The target was a cation transporter from Clostridia, possibly a single domain of it, with the sequence: MLKKIVISKLMKIKVAHSIPGRIRFKVSSLKDIPEEYMIYEKYLHQALKKLNGIESIDVNRVTGSILITYDIKKVYEEKILNWIEVIKEIGLRNLDLIEKYGESNTEYVVDTIEQQLDEAIKKLA

The starting binder was an antibody Fv with the chains: VH: EVQLVQSGAEVKKPGSSVKVSCKASGGSFDDSIISWVRQAPGQGLEWMGGILVIIDSANYAQKFQGRVTITADESTSTAYMELSSLRSEDTAVYYCARRRFNIRGLTDSWGQGTLVTVSS VL: NFMLTQPHSVSESPGKTVTISCTRSSGGIGGFNLYWYQQRPGSAPTTVIYRYNKRPSGVPDRFSGSIDSSSNSASLTISGLKTEDEADYYCQSNGVSELDEVFGGGTKLTVL

The two are predicted to dock like this:
């Protein structure tokens, strides 16, 4: 079971470097994620990709780094930062759901959060 | 640049409810976090709760959980705070404050305050 | 949750420098946004510092902010004190969620 303390630490996200088309984030707690929760990395990719213009996401657990590349013709830095903040707050709103069902019923957790993300991206766009 | 204008002062009886409005102008509303903060006479600032408008997600201080409801109406760019089961110690000036949401934590503005007086 | 602790009051003479502290009880202070507000009597608060050390437009550069990770505290420093700086000052920070805010108890600044 992924504990709320670990989830809370993962939500501490800082911009380390940003140029047009590339944003690097520092999430030093990435190395603390237990292996049994690595499945959630693909759902993070899916969440980020809901924003049109995101091209690639590279997660490096060892360095605590996330690199996002994007098409500057489709999206700009501030919109990406806003989307990441929305994803964070949806995750935090659902912490009890994740803690309770994150291992025992992963599909239920993912479906619930994905519905909220789909609603939010329509308002952001 | 965003201006916040709150509804006028109210006098309420114990046991009733009050709903204070906070209308935003001069900027976008959907990218806002609206916080509600109160200040009793001679006291400090006390956070009551806030709302992230874009996802309609509110959170409340434990002290007010169950008595406070914070909502937002995107069509009128207005946030609301409703406090129920009023007591004399709820007499305070109630403020709204607005920040844009993003990782950088940008600063923004405060409303003028709304005096709520609870007396029998 | 966490607490922010400020001195109850500070005083200093015009032209001098004053520092107001804000100590966070748990969680590294540099890991969360931190704000300073000024409130004059009878008025709404106004922001004088955001994101530890940034000044909004219109705030004089004699206002500055800093953090110290060893003491887990933030400081508001006002140099060249003026009588109009006499006010209450609050620090504010958040938890992991931006919708989880805590204010310090406030510091009354007297300019003698």
């Amino acid at each position: 079971m992924l504990k709320k303390i670990v989830i809370s630490k993962l939500m501490k996200i800082k911009v380390a470097h940003s140029i047009p088309g590339r944003i690097r984030f520092k999430v030093s707690s990435l190395k603390d994620i237990p292996e049994e929760y690595m499945i959630y990395e693909k759902y993070l990719h899916q969440a980020l990709k809901k924003l049109n213009g995101i091209e690639s996401i590279d997660v490096n657990r060892v360095t605590g780094s996330i690199l996002i590349t994007y098409d500057i013709k489709k999206v700009y830095e501030e919109k990406i930062l806003n989307w990441i903040e929305v994803i964070k707050e949806i995750g935090l709103r659902n912490l009890d759901l994740i803690e309770k069902y994150g291992e025992s019923n992963t599909e239920y957790v993912v479906d619930t959060i994905e519905q909220q993300l789909d609603e939010a991206i329509k308002k952001l766009a | 640049e965003v201006q916040l204008v709150q509804s006028g002062a109210e006098v309420k009886k114990p046991g009733s409810s009050v709903k204070v409005s906070c209308k935003a102008s001069g900027g976008s509303f959907d990218d806002s976090i609206i916080s509600w903060v109160r200040q009793a006479p001679g006291q400090g600032l006390e956070w009551m709760g806030g709302i992230l408008v874009i996802i309609d997600s509110a959170n409340y201080a434990q002290k007010f959980q169950g008595r406070v409801t914070i909502t937002a109406d995107e069509s009128t760019s207005t946030a609301y705070m409703e406090l129920s089961s009023l007591r004399s110690e709820d007499t305070a000036v109630y403020y709204c404050a607005r920040r844009r949401f993003n990782i950088r934590g940008l600063t923004d503005s405060w409303g003028q305050g709304t005096l709520v007086t609870v007396s029998s | 949750n966490f607490m922010l602790t400020q001195p109850h009051s500070v005083s200093e003479s015009p032209g001098k420098t004053v520092t107001i502290s804000c100590t966070r009880s748990s969680g590294g202070i540099g890991g969360f946004n931190l704000y300073w507000y000024q409130q004059r009597p009878g008025s709404a608060p106004t922001t004088v510092i955001y994101r530890y050390n940034k000044r909004p437009s219109g705030v004089p550069d004699r206002f500055s902010g800093s953090i110290d990770s060893s003491s887990n505290s933030a400081s508001l420093t006002i140099s060249g004190l003026k009588t109009e700086d006499e006010a209450d000052y609050y620090c504010q920070s958040n938890g992991v969620s931006e919708l989880d805010e805590v204010f310090g108890g406030g510091t009354k600044l007297t300019v003698l």

The site was mainly helical. Its stretch from Glu77 to Arg93 mixed acidic residues (Glu77, Glu78, Glu85, Glu89) with hydrophobic ones (Leu81, Val86, Ile90, Leu92) and the basic Lys88 and Arg93. It was bordered by the segment from Met11 to Val15 and by Lys123 and Leu124. The starting antibody engaged this surface through CDR-H2, CDR-H3, CDR-L3 and the framework residue VH Glu74.

All structures and binding outcomes described here were computed, and none was measured experimentally. Residues are numbered sequentially along each chain, not by an antibody scheme; antibody residues carry VH or VL, and those without a chain label belong to the target. Each round was compared with the baseline, the best design up to that point.

## Round 1: VH p.Asn102Gln

The CDR-H3 replacement VH p.Asn102Gln was predicted to impair binding. The asparagine had only grazed Glu78, Asn82 and Glu85 of the target, and the glutamine variant could not be placed reliably. Since glutamine keeps the amide but adds a methylene group, the extra length may have been hard to accommodate.

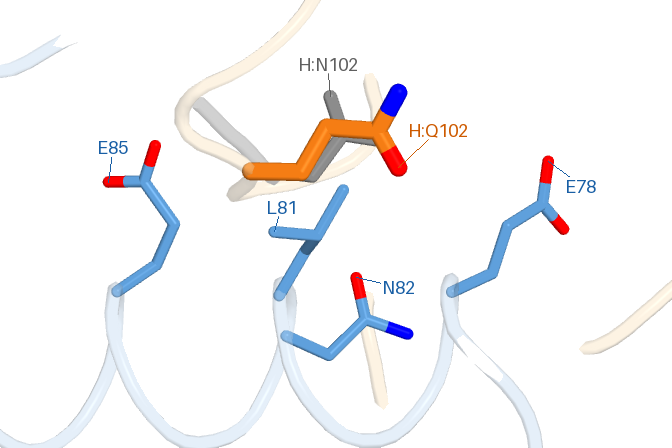
VH p.Asn102Gln is shown with the old side chain in gray, the new one in orange, and target residues Glu78, Leu81, Asn82 and Glu85 in blue. Here and below, any dashes link polar atoms that lie close in one sampled model; the text goes by what most predictions agree on, which may be fewer bonds.

## Round 2: VH p.Ile103Lys

At the next CDR-H3 position, VH p.Ile103Lys was predicted to be tolerated, without a gain that would change the baseline. The isoleucine had rested against Ile13 and Ile84. The lysine instead formed a salt bridge with Glu85 but lay near the similarly charged Lys88, and the bridge from VH Arg100 to Glu78 was lost. These effects plausibly cancelled.

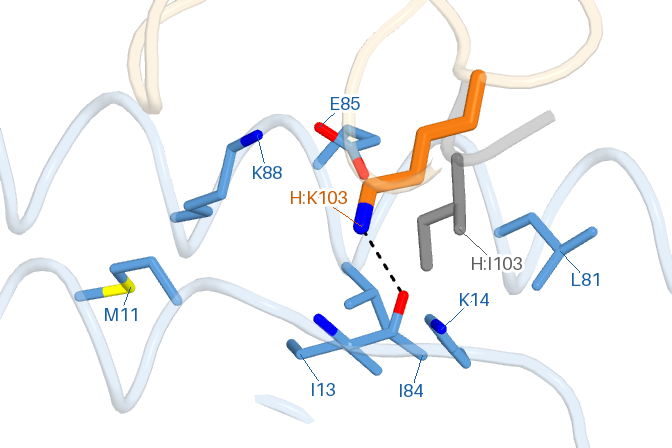
VH p.Ile103Lys is shown among target residues including Ile13, Ile84, Glu85 and Lys88.

## Round 3: VH p.Asn102Glu

The variant carrying VH p.Asn102Glu was expected to be a far weaker binder. The light contacts of the CDR-H3 asparagine gave way to a model with no dependable binding geometry. Glutamate shares the length of glutamine and would also put a negative charge near Glu78 and Glu85, which may explain why it fared so poorly.

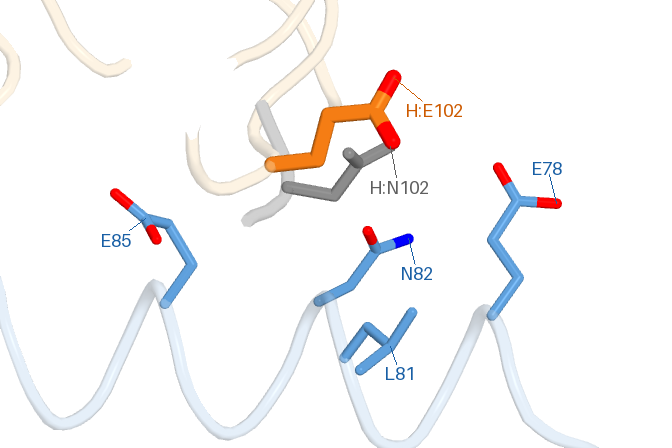
VH p.Asn102Glu is overlaid on the earlier design's pose, beside target residues Glu78, Leu81, Asn82 and Glu85.

## Round 4: VL p.Gly30Trp

With VL p.Gly30Trp in CDR-L1, the modelled interface deteriorated. The glycine had made only glancing contact with Lys14, and the placement of the variant was uncertain. A bulky indole may have disturbed the loop, although no contact established this.

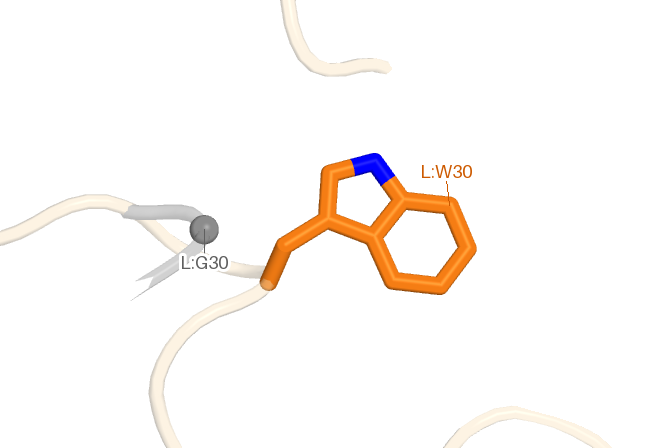
VL p.Gly30Trp is shown with no target residue close enough to be drawn.

## Round 5: VL p.Glu98Gln

In CDR-L3, VL p.Glu98Gln was predicted to be damaging. The glutamate had occupied a mixed environment, with a salt bridge to Lys88 and a backbone hydrogen bond to Glu89, but also the like charge of Glu85 nearby. No trustworthy arrangement emerged for the variant. Removing the charge while keeping a long side chain apparently cost more than it relieved.

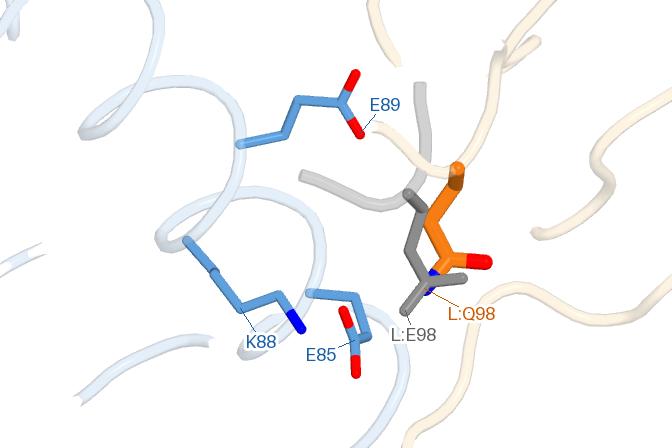
VL p.Glu98Gln is shown with target residues Glu85, Lys88 and Glu89.

## Round 6: VH p.Phe101Tyr

Predicted binding was essentially unchanged by VH p.Phe101Tyr in CDR-H3, so the starting design remained the baseline. Both rings lay against Asn82, Glu85 and Val86. The added hydroxyl seemed to find room but no useful partner.

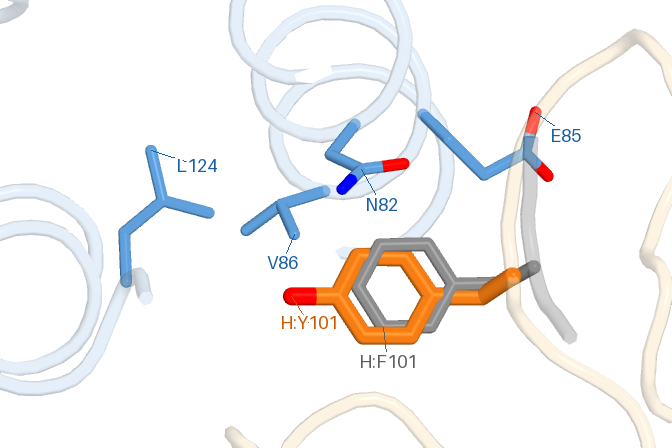
VH p.Phe101Tyr is shown with target residues Asn82, Glu85, Val86 and Leu124.

## Round 7: VL p.Gly31Asp

The CDR-L1 replacement VL p.Gly31Asp was predicted to improve binding and entered the baseline. The glycine had no persistent contact with the target, whereas the aspartate made a backbone hydrogen bond to Lys12. Elsewhere, the backbone hydrogen bond from VL Val96 to Lys88 disappeared. An acidic side chain probably suited this edge of the site, where Lys12 and Lys14 supplied positive charge, and replacing glycine may also have steadied the loop.

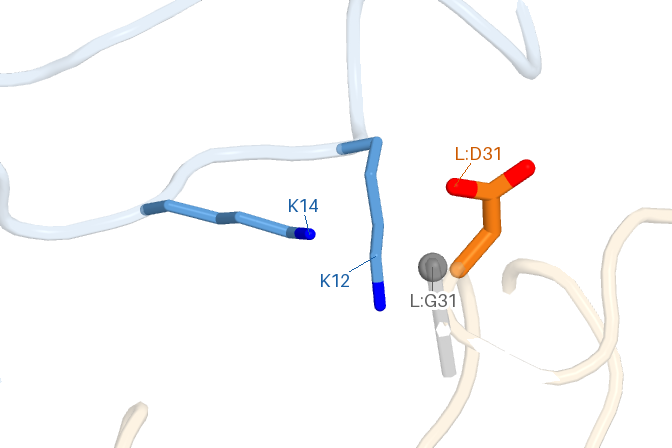
VL p.Gly31Asp is shown with target residues Lys12 and Lys14.

## Round 8: VH p.Ile54Trp

Introducing VH p.Ile54Trp into CDR-H2 was predicted to diminish binding. Like the isoleucine, the tryptophan sat against Val86, Lys123 and Leu124. It even added a hydrogen bond to the backbone of Ala120 and one from its own backbone to Lys123. The contacts therefore did not explain the loss, though fitting the larger ring may have carried a cost.

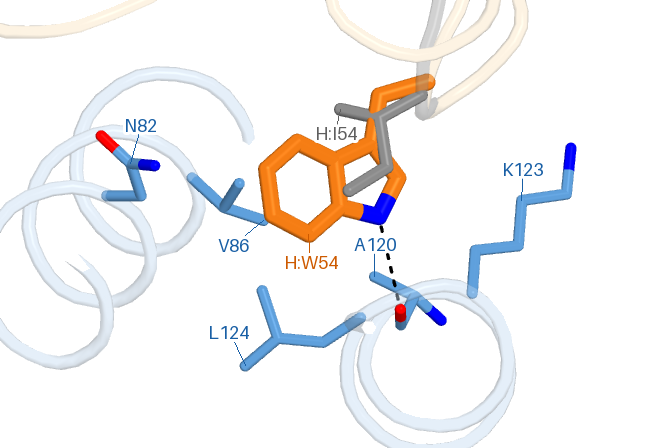
VH p.Ile54Trp is shown with target residues Asn82, Val86, Ala120, Lys123 and Leu124.

## Round 9: VH p.Ile55Val

The modelled interface deteriorated sharply with VH p.Ile55Val, also in CDR-H2. Both residues leaned on Ile90, so no lost partner accounted for the size of the effect. Valine is shorter by a single carbon, and it may have filled this space less snugly.

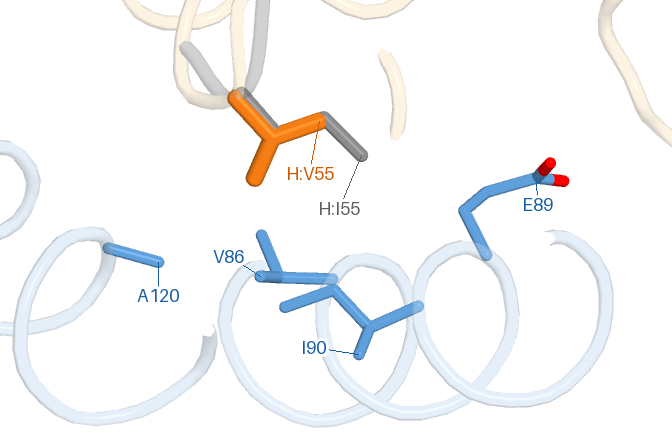
VH p.Ile55Val is shown with target residues Val86, Glu89, Ile90 and Ala120.

## Round 10: VH p.Ala58Tyr

VH p.Ala58Tyr was predicted to be neutral and was not retained. Neither residue at this CDR-H2 position engaged the target consistently. Elsewhere, VL Asp31 gained a salt bridge with Lys14 and VL Val96 recovered its backbone hydrogen bond to Lys88, but these shifts brought no net predicted benefit.

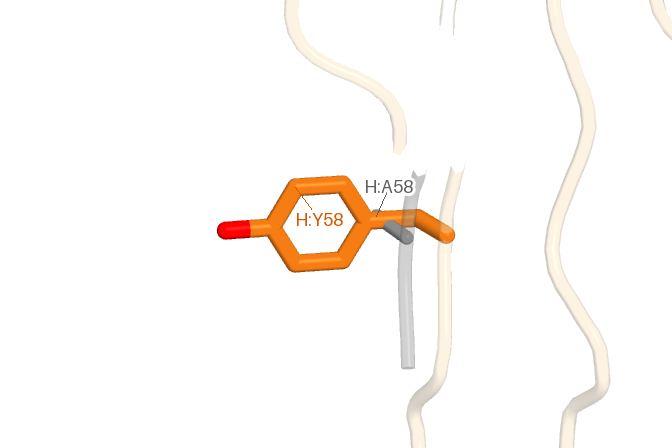
VH p.Ala58Tyr is shown without target residues, none being near enough to draw.

## Round 11: VH p.Ser57Asp + VL p.Gly30Ala

The combination VH p.Ser57Asp + VL p.Gly30Ala was expected to yield a weaker binder. In CDR-H2, the aspartate preserved the serine's contact with Arg93 but brought its charge close to Glu89. In CDR-L1, the alanine made a backbone hydrogen bond to Lys14, which the glycine had merely brushed. VL Phe32 also came against Met11, while VL Val96 exchanged contact with Ser8 for Ile7 and regained its backbone bond to Lys88. Repulsion from Glu89 was a possible cause, but this round alone could not separate the replacements.

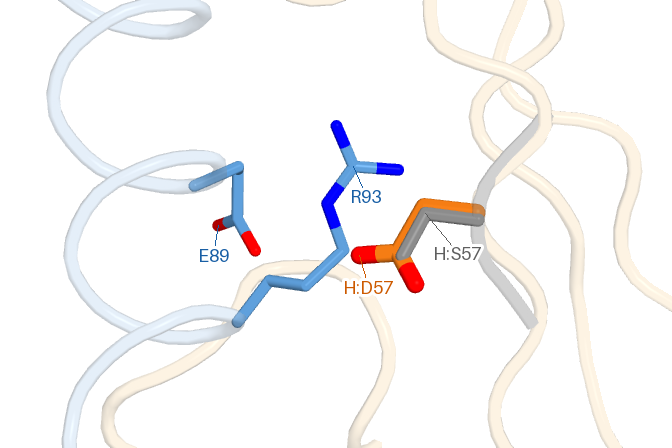
VH p.Ser57Asp is shown with target residues Glu89 and Arg93.

## Round 12: VH p.Ser57Asp

On its own, VH p.Ser57Asp was again predicted to impair binding, and the baseline kept its serine. Whereas the serine had rested on Arg93, the aspartate scarcely reached it and formed no salt bridge. A nearby arginine was thus not enough to make an acid favorable. This replacement could have accounted for the preceding result, leaving the effect of VL p.Gly30Ala unresolved.

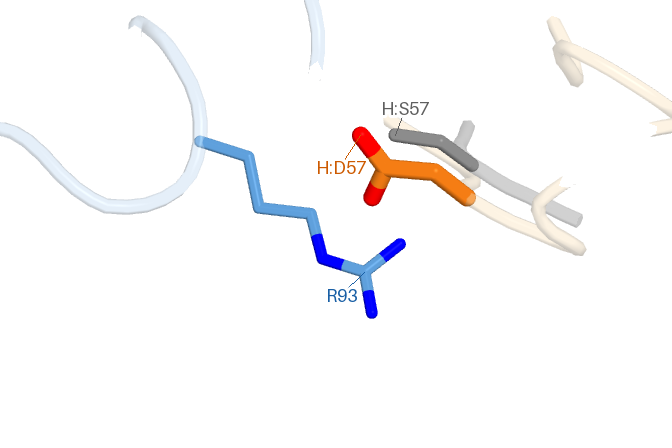
VH p.Ser57Asp is shown beside target residue Arg93.

## Round 13: VH p.Ile55Tyr

VH p.Ile55Tyr was predicted to be severely damaging. The CDR-H2 isoleucine had nestled against Ile90, but the tyrosine variant yielded no credible bound arrangement. Together with the valine result, this suggested a closely fitted position that accepted neither a shorter side chain nor a large, polar aromatic one.

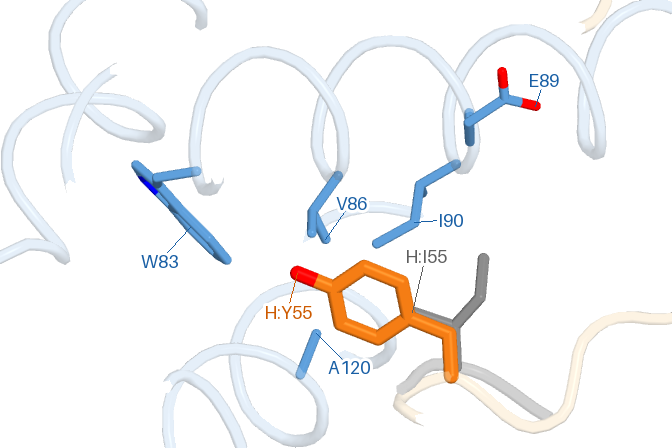
VH p.Ile55Tyr is overlaid on the earlier design's pose, with target residues Trp83, Val86, Glu89, Ile90 and Ala120.

## Round 14: VH p.Phe101Leu

In CDR-H3, VH p.Phe101Leu was predicted to boost binding and was carried forward. The baseline phenylalanine had contacted Glu85 and Val86, whereas the leucine retained only Glu85. Meanwhile, VL Asp31 gained a salt bridge with Lys14. That bridge had appeared without benefit in round 10, so it was unlikely to be the whole explanation. A smaller aliphatic side chain may have let the antibody settle better than either aromatic ring did.

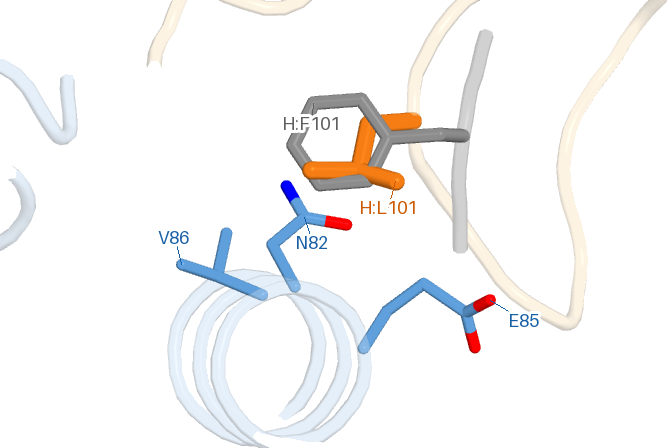
VH p.Phe101Leu is shown with target residues Asn82, Glu85 and Val86.

## Round 15: VH p.Asp31Ile + VL p.Glu98Ser

The variant with VH p.Asp31Ile + VL p.Glu98Ser was expected to be a stronger binder and became the baseline. In CDR-H1, the aspartate had lacked any stable contact, and the isoleucine lightly touched Asn82 and Leu124. In CDR-L3, the serine kept the backbone hydrogen bond to Glu89 and made a hydrogen bond with Glu85, where the glutamate had faced a like charge.

The short hydroxyl side chain may have offered a geometry that glutamine could not, and both replacements removed negative charge from a binder facing an acidic helix. Neither was tested alone, however, so the gain could be assigned only to the pair.

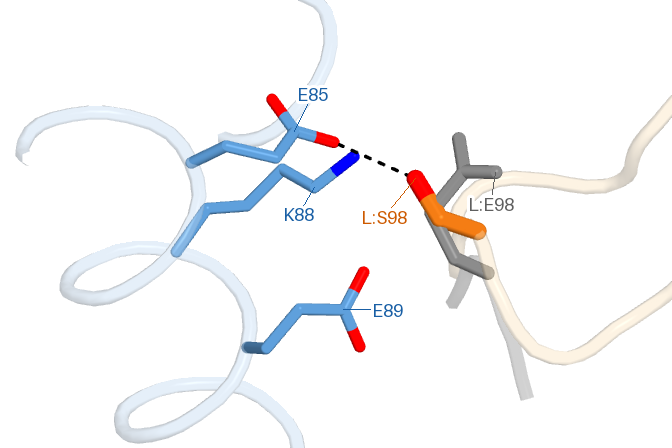
VL p.Glu98Ser is shown with target residues Glu85, Lys88 and Glu89.

## Round 16: VH p.Ser57Thr

The CDR-H2 replacement VH p.Ser57Thr was predicted to be tolerated but offered no advantage and was not adopted. The serine had only marginal contact with Arg93 in this baseline, while the threonine lay against it and formed a hydrogen bond. VH Leu101 gained contact with Asn82, and VH Glu74 lost its close packing with Lys123, which may have offset the additions.

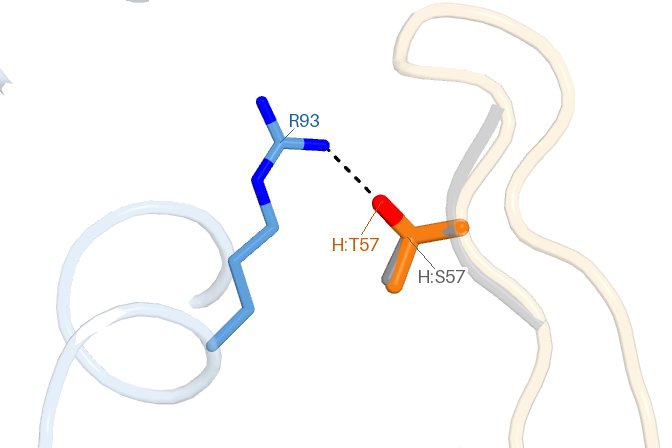
VH p.Ser57Thr is shown beside target residue Arg93.

## The resulting design and the target's preferences

The best design overall was that of round 15, which combined VH p.Asp31Ile + VH p.Phe101Leu + VL p.Gly31Asp + VL p.Glu98Ser. It was expected to be a far stronger binder than the starting antibody, and its interface was modelled with confidence.

Its sequences were: VH: EVQLVQSGAEVKKPGSSVKVSCKASGGSFDISIISWVRQAPGQGLEWMGGILVIIDSANYAQKFQGRVTITADESTSTAYMELSSLRSEDTAVYYCARRRLNIRGLTDSWGQGTLVTVSS VL: NFMLTQPHSVSESPGKTVTISCTRSSGGIGDFNLYWYQQRPGSAPTTVIYRYNKRPSGVPDRFSGSIDSSSNSASLTISGLKTEDEADYYCQSNGVSSLDEVFGGGTKLTVL

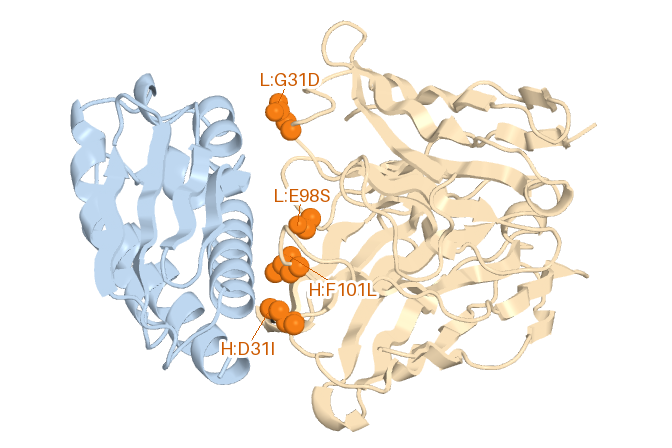
The whole final complex is shown with the target in pale blue, the binder in pale orange, and the side chains that differ from the start as orange spheres.

The predictions favored closely fitted aliphatic side chains against the helical surface. In CDR-H2, VH Ile54 met Val86, Lys123 and Leu124, while the especially sensitive VH Ile55 met Glu89, Ile90 and Arg93. In CDR-H3, leucine was preferred to an aromatic ring at VH position 101, and the short, neutral VH Asn102 suited the space beside Leu81 and Asn82. VH Ile103, against Val15 and Leu81, appeared more permissive, having tolerated lysine.

Around these residues, the predictions favored polar groups matched to their immediate neighbors: an acid at VL position 31 near Lys12 and Lys14, and a small, neutral hydroxyl side chain at VH position 57 near Arg93. Serine at VL position 98, bonded to Glu85, was favored in combination with VH Ile31. The modelled interface also included salt bridges from VH Arg100 to Glu78, VH Arg104 to Glu77 and VH Glu74 to Lys123. VL Val96 rested on Ser8, Met11 and Leu92, VL Phe32 met Lys12, and VH Leu52 and VL Ser97 engaged Glu89. These supporting positions were never varied, so their requirements remained untested.

The predictions argued against tryptophan at VH position 54 or VL position 30, valine or tyrosine at VH position 55, aspartate at VH position 57, glutamine at VL position 98, and a longer side chain at VH position 102, above all an acidic one. Overall, they favored suitable size and local charge over added bulk or extra contacts alone.